User: The target is a TF-B3 domain-containing protein from Morus notabilis: MADCARPPCYGKTLSPDDVKDKFHVPSNWVGTLFPNLEQDSELPIQVRDQAGSERQFVMKTRSGDYLKAVFQRRGWHKFVKDFDLREGETVYFWKEAVGGRDIMRVQVRDEPQFVQLFGVHLVMPNE

The starting minibinder is: NEEYRREKEGNLRLMKREAERARKRGKERSAGFFRRIYDIIAAAESAEEALKKVREYVEEFARSLQ

Computed backbone of the complex, before any changes:
Amino acid sequence: MADCARPPCYGKTLSPDDVKDKFHVPSNWVGTLFPNLEQDSELPIQVRDQAGSERQFVMKTRSGDYLKAVFQRRGWHKFVKDFDLREGETVYFWKEAVGGRDIMRVQVRDEPQFVQLFGVHLVMPNE
Amino acid sequence: NEEYRREKEGNLRLMKREAERARKRGKERSAGFFRRIYDIIAAAESAEEALKKVREYVEEFARSLQ
Repeated sequence: MADCARPPCYGKTLSPDDVKDKFHVPSNWVGTLFPNLEQDSELPIQVRDQAGSERQFVMKTRSGDYLKAVFQRRGWHKFVKDFDLREGETVYFWKEAVGGRDIMRVQVRDEPQFVQLFGVHLVMPNE
Repeated sequence: NEEYRREKEGNLRLMKREAERARKRGKERSAGFFRRIYDIIAAAESAEEALKKVREYVEEFARSLQ
């Protein structure tokens, strides 16, 4: 039986700080959408946006039982400017399987809708 | 081969249905998107070919929205 389950999709409504400075990664995304990181480490995250552009967000985590992570301003702020993102708008992240590998995807404003073709999930257009 | 043909037919029906749904809602760009994917799948000789060309078109379409 073919499994048509849609991929997990993680959304966040942007705060003023998310728009003006660093993107504050919700704690429940760490260890699920993004890997757990060592304390005070940086992880470049390659993402592909809804326009097909490749981008890099640099995730940095803090120690302890508080898994607090941000995307550093570098990379993130250019994305904010390119899409004219404002507080109160939503961003969505998900993993997309391409040729046996996961690609991190990002989309702004509208929750992605998916269609499954030949066992692969593809994002549907928003109009 | 029979599996491919069955999947192809199912995907073609899906694309046709989604195109018609979009058309009825006045969403002409979306309708065109699904029609183009329909054409790509119809012409493809394998799932691998269909997926490769569909991905290329999806990325092209996404860039046109920018």

Where do they meet?

Advisor: Target Leu117 and Phe118 sit among the binder's three helices. Binder helix 2 meets target Met124, Pro125 and Glu127, while helix 3 reaches target Arg48, Ala51 and Glu96 to Val98. All structures and outcomes here are computed predictions, not measurements.

User: What does A62L do?

Advisor: Binder Ala62, in helix 3, rests against target Ala51. With leucine, the modelled interface is essentially unchanged. The new side chain only grazes target Ala51, Gly52 and Arg105, and binder Gln66 loses its contact, so the bulk seems to add little. The starting sequence remains the working design.

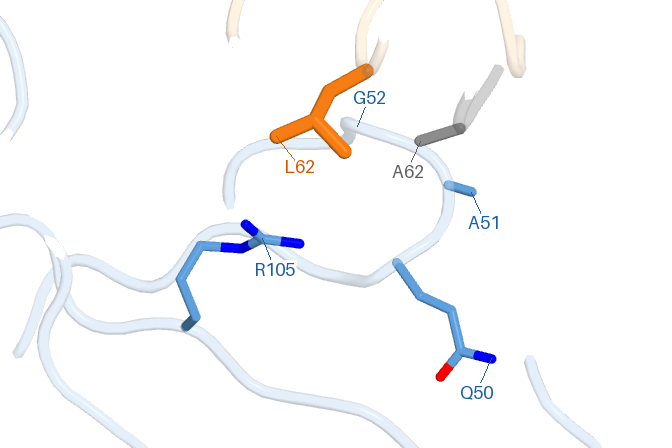
A62L by target Gln50, Ala51, Gly52 and Arg105, with the old side chain gray, the new orange and target residues blue. The close-ups each come from a single predicted structure, whose polar contacts are dashed; the text counts only contacts that most of the models share.

User: And N11Y?

Advisor: Binder Asn11, in helix 1, lies against target Leu117 and Phe118. The mutant comes out behind in the prediction. Tyrosine keeps both contacts and hydrogen-bonds to the Phe118 backbone, but binder Leu14 leaves target Val115, perhaps because the ring displaces helix 1.

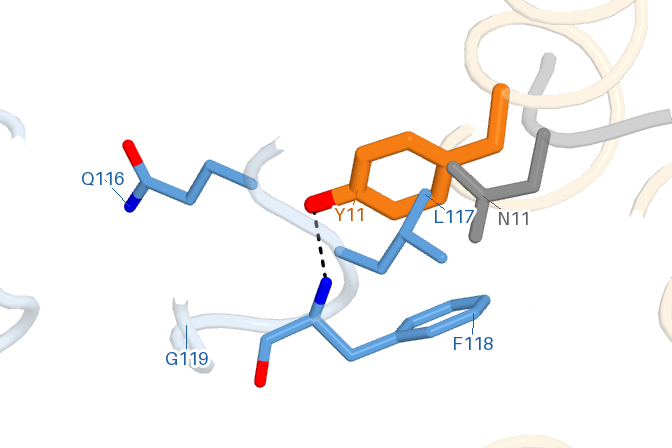
N11Y beside target Gln116 to Gly119.

User: What about R63I?

Advisor: Binder Arg63, in helix 3, only brushes target Ala51. The prediction stays about level. Isoleucine makes no lasting contact, but there is apparently little to lose in this design.

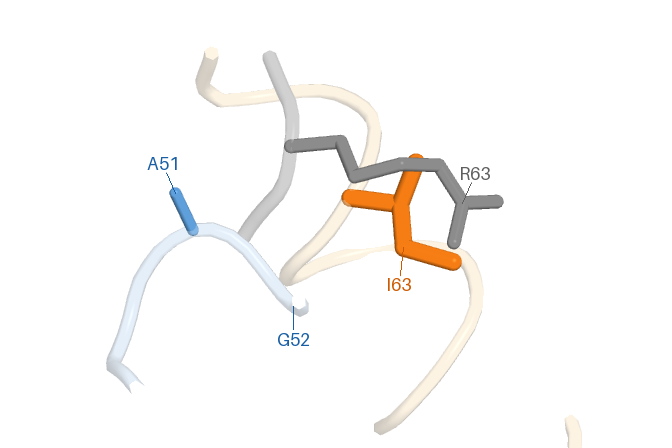
R63I near target Ala51 and Gly52.

User: How does A50G/Q66A fare?

Advisor: Binder Ala50, in helix 3, touches target Phe118, and the binder's terminal Gln66 touches target Ala51. The modelled interface holds steady. Both contacts disappear, suggesting that neither contributes much.

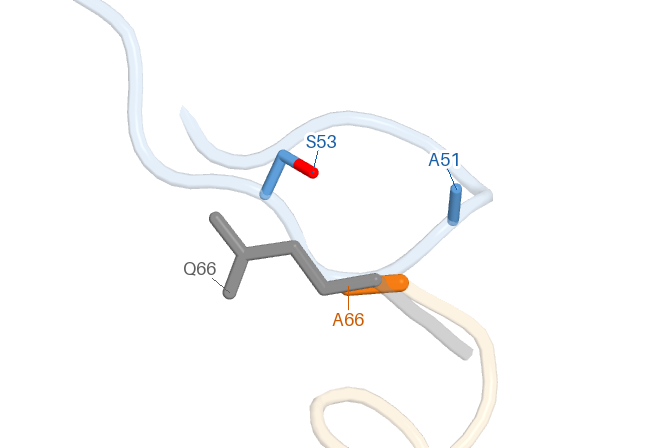
Q66A near target Ala51 and Ser53, with the old binder overlaid on the new pose.

User: And E59S/L65H?

Advisor: In binder helix 3, Glu59 forms a salt bridge with target Arg48, while Leu65 has no regular partner. The mutant comes out roughly even in the prediction. Neither new residue engages the target, and binder Arg29 releases target Glu127. The bridge may be worth little, as is common for charge pairs exposed to water.

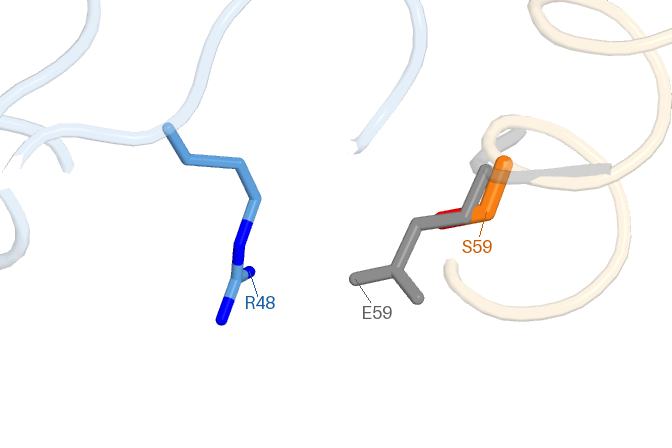
E59S beside target Arg48.

User: What happens with N11L/K27N?

Advisor: Binder Asn11 contacts target Leu117 and Phe118, and Lys27, in a binder loop, meets target Glu127. The modelled interface deteriorates. Leucine keeps asparagine's partners, while Asn27 hardly reaches Glu127. Binder Leu51 and Val54 gain hydrophobic contacts, but Leu14 again leaves target Val115, and binder Arg29 and Ser30 lose hydrogen bonds to Glu127. Those losses may outweigh the gains, and either substitution could be responsible.

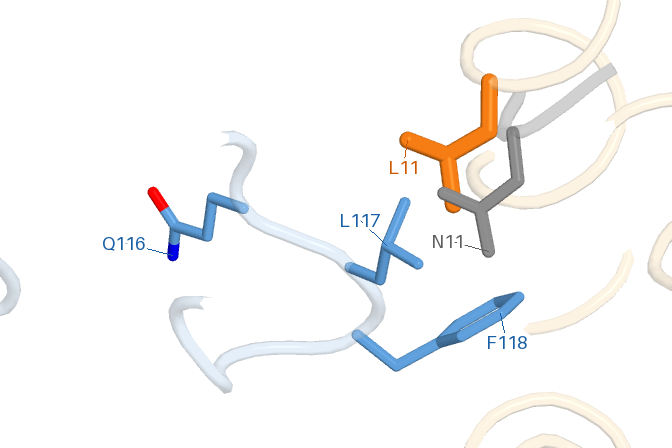
N11L beside target Gln116, Leu117 and Phe118.

User: And E28Q/A50Y?

Advisor: Binder Glu28, in helix 2, skims target Glu127, and binder Ala50 sits against target Phe118. This mutant falls far behind in the prediction. It cannot be placed reliably, so its contacts are unknown. Tyrosine may crowd Phe118 where alanine or glycine leaves room, though its effect is not isolated.

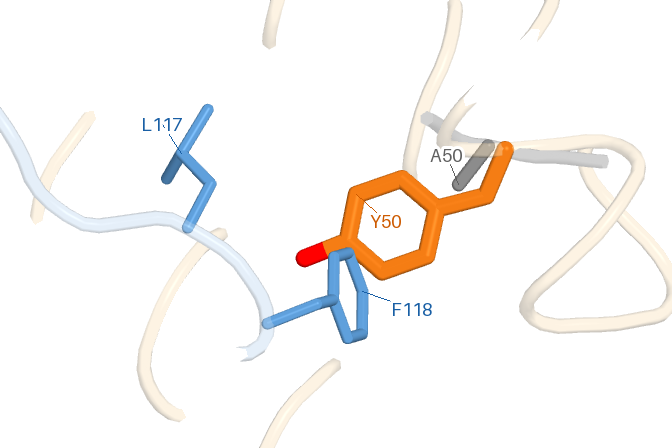
A50Y by target Leu117 and Phe118, with the mutant overlaid on the earlier pose.

User: What does E7Y/N11Y do?

Advisor: Binder Glu7 and Asn11 both touch target Phe118 from helix 1, with Asn11 also meeting Leu117. The modelled interface deteriorates sharply, and no trustworthy arrangement emerges. Since N11Y alone costs less, the second ring probably adds crowding.

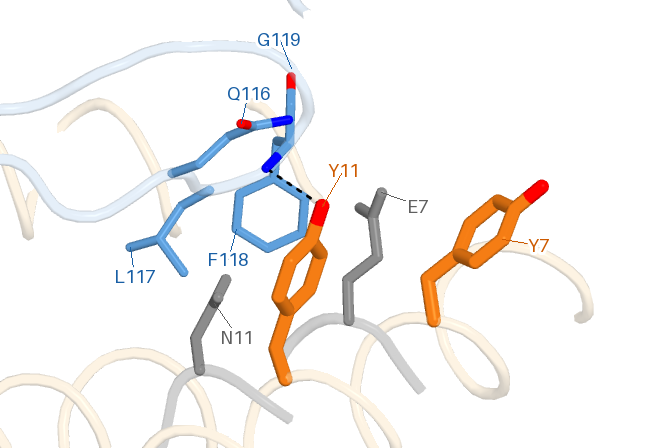
E7Y/N11Y near target Gln116 to Gly119.

User: How about I41V/R55H?

Advisor: Binder Ile41, in helix 2, contacts target Leu117 and Phe118. Binder Arg55, in helix 3, pairs with target Glu96, hydrogen-bonds to the Ala97 backbone and touches Val98. The prediction hardly moves. Valine retains only Phe118. Histidine loses the salt bridge but keeps the rest and adds target Leu122, while binder Gln66 bonds to the backbone of target Ala51. Gains and losses plausibly cancel.

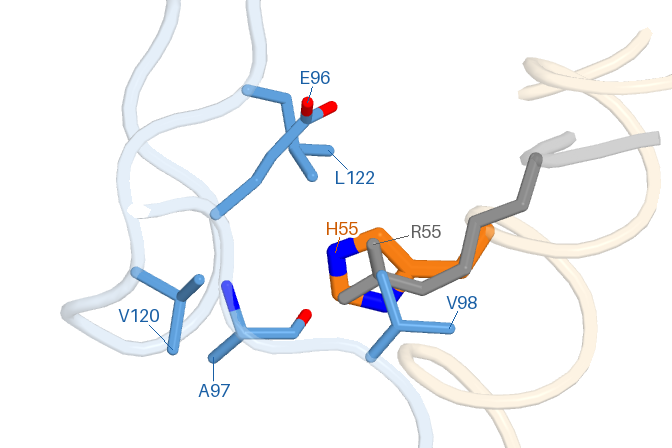
R55H among target Glu96, Ala97, Val98, Val120 and Leu122.

User: And N11M?

Advisor: This replaces binder Asn11, next to target Leu117 and Phe118. The mutant comes out behind in the prediction, with its placement uncertain. Taken with tyrosine and leucine, methionine suggests that this position prefers a compact polar residue despite its hydrophobic neighbours.

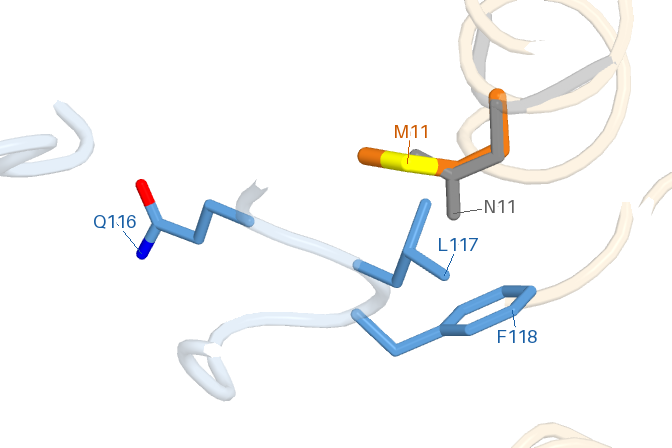
N11M by target Gln116 to Phe118, with the mutant overlaid on the earlier pose.

User: What about E59Y?

Advisor: Binder Glu59 holds the salt bridge to target Arg48. With tyrosine, the modelled interface improves, and this becomes the working design. Tyr59 hydrogen-bonds to Arg48 and lies against it and target Ala51 and Gly52. Binder Arg63 now bonds to the backbone of target Ala51, which binder Gln66 leaves, and binder Leu51 and Val54 reach target Leu117 and Leu122, respectively. The ring probably supplies contact surface that glutamate and serine lack while preserving a polar link.

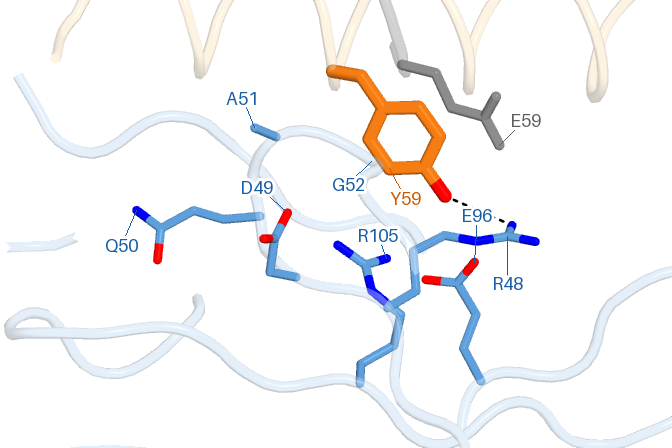
E59Y among target Arg48 to Gly52, Glu96 and Arg105.

User: And S30T/F34Y?

Advisor: In binder helix 2, Ser30 hydrogen-bonds to target Glu127 and Phe34 leans on target Met124. The mutant comes out ahead in the prediction, so both substitutions are kept. Thr30 rests against Glu127 and still bonds to it, although the backbone bonds from binder positions 29 and 30 go. Tyr34 only grazes Met124, and binder Lys8 gains target Phe118. These mixed changes do not clearly explain the gain.

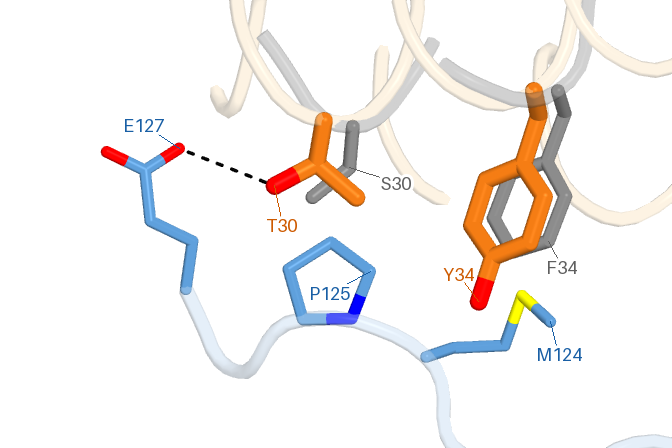
S30T/F34Y near target Met124, Pro125 and Glu127.

User: What does M15Q/R63I do?

Advisor: Binder Met15, in helix 1, lightly touches target Val115 and Leu117, while binder Arg63 lies against target Ala51 and bonds to its backbone. The modelled interface deteriorates greatly, leaving no dependable placement. R63I, harmless earlier, may matter now that arginine makes that bond, but a polar residue replacing Met15 could also be the cause.

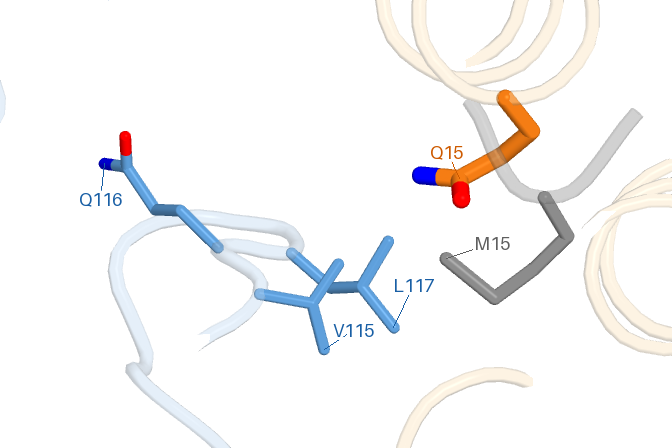
M15Q beside target Val115, Gln116 and Leu117.

User: How does R29N/L51T fare?

Advisor: Binder Arg29 now has no consistent target partner, whereas binder Leu51, in helix 3, nestles among target Leu117, Phe118, Val120 and Leu122. The prediction puts this mutant far behind. Asn29 stays unengaged, Thr51 retains only Val120, and binder Arg55 loses its bond to target Ala97. A smaller, polar residue in that hydrophobic cluster is the likelier cause, though the two substitutions are not separated.

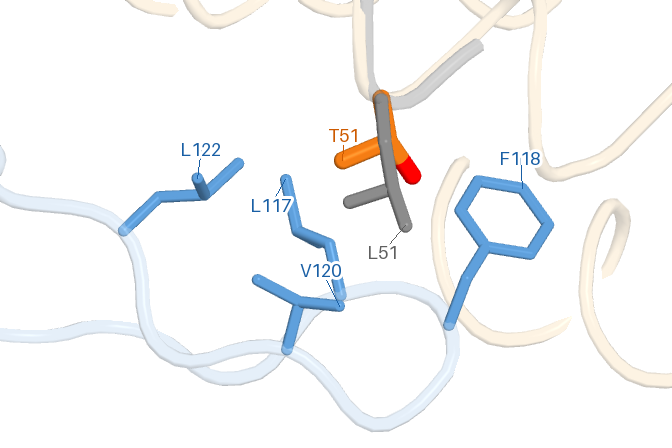
L51T among target Leu117, Phe118, Val120 and Leu122.

User: And Y4F/A62T?

Advisor: Binder Tyr4, in helix 1, contacts target Phe118, and binder Ala62 just skims target Gln50 and Ala51. The modelled interface improves, and both substitutions join the working design. Phe4 keeps its contact and Thr62 settles against Gln50, although binder Arg55 comes near the like-charged target Arg48. Threonine's closer fit or the loss of tyrosine's hydroxyl could account for the gain.

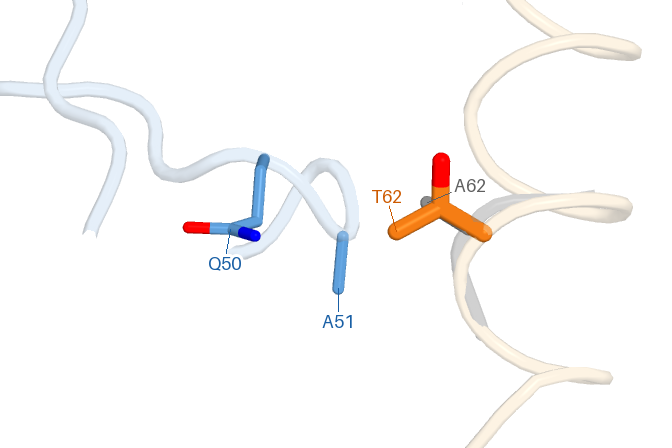
A62T beside target Gln50 and Ala51.

User: What about Y59W/R63I?

Advisor: Binder Tyr59 bonds to target Arg48 and covers Ala51 and Gly52, while binder Arg63 bonds to that alanine's backbone. The mutant comes out far behind in the prediction. Tryptophan still touches Arg48 and Gly52, but both hydrogen bonds vanish and isoleucine finds no partner. Binder Thr62 loses target Gln50, and binder Leu51 loses target Leu122. The polar links probably matter, though neither substitution can be blamed alone.

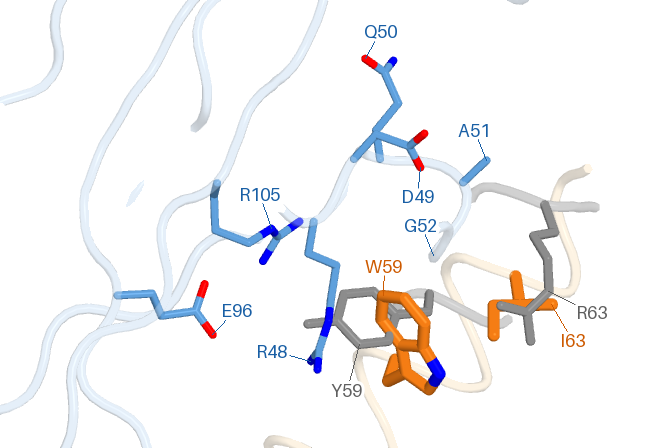
Y59W/R63I among target Arg48 to Gly52, Glu96 and Arg105.

User: Which design is best overall?

Advisor: The one carrying Y4F/S30T/F34Y/E59Y/A62T, which has a confidently modelled interface and comes out far ahead of the start in the prediction: NEEFRREKEGNLRLMKREAERARKRGKERTAGFYRRIYDIIAAAESAEEALKKVREYVYEFTRSLQ

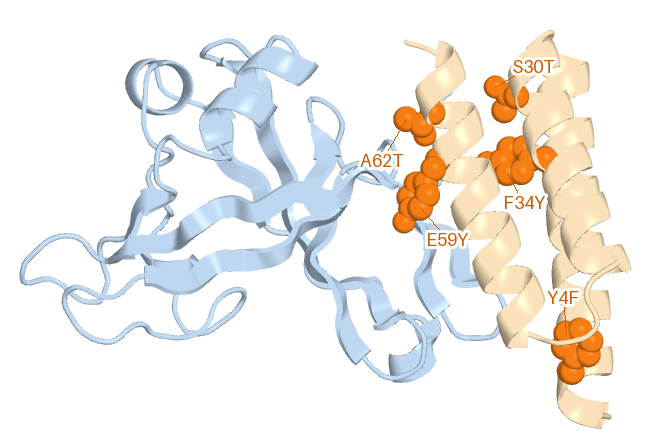
The final complex, with the target pale blue, the binder pale orange and the substituted side chains as orange spheres.

User: What does this target want from a binder?

Advisor: The predictions favor a largely hydrophobic cradle for target Leu117, Phe118, Val120 and Leu122, built from binder Leu51 with Phe4, Ile41, Ala47 and Val54. Beside it, they favor a small residue at binder position 50 and asparagine at 11.

Around target Arg48 to Gly52, they favor close contact combined with hydrogen bonding, from binder Tyr59 and probably Arg63. Binder Phe33 and Phe61 cover target Pro125, though neither is varied, and binder Phe4, Thr30, Tyr34 and Thr62 are supported only as parts of pairs.

The predictions argue against bulkier, more hydrophobic residues at binder position 11. Less certainly, they also argue against rings at 7 or 50, a small polar residue at 51, and losing Arg63 once Tyr59 is present.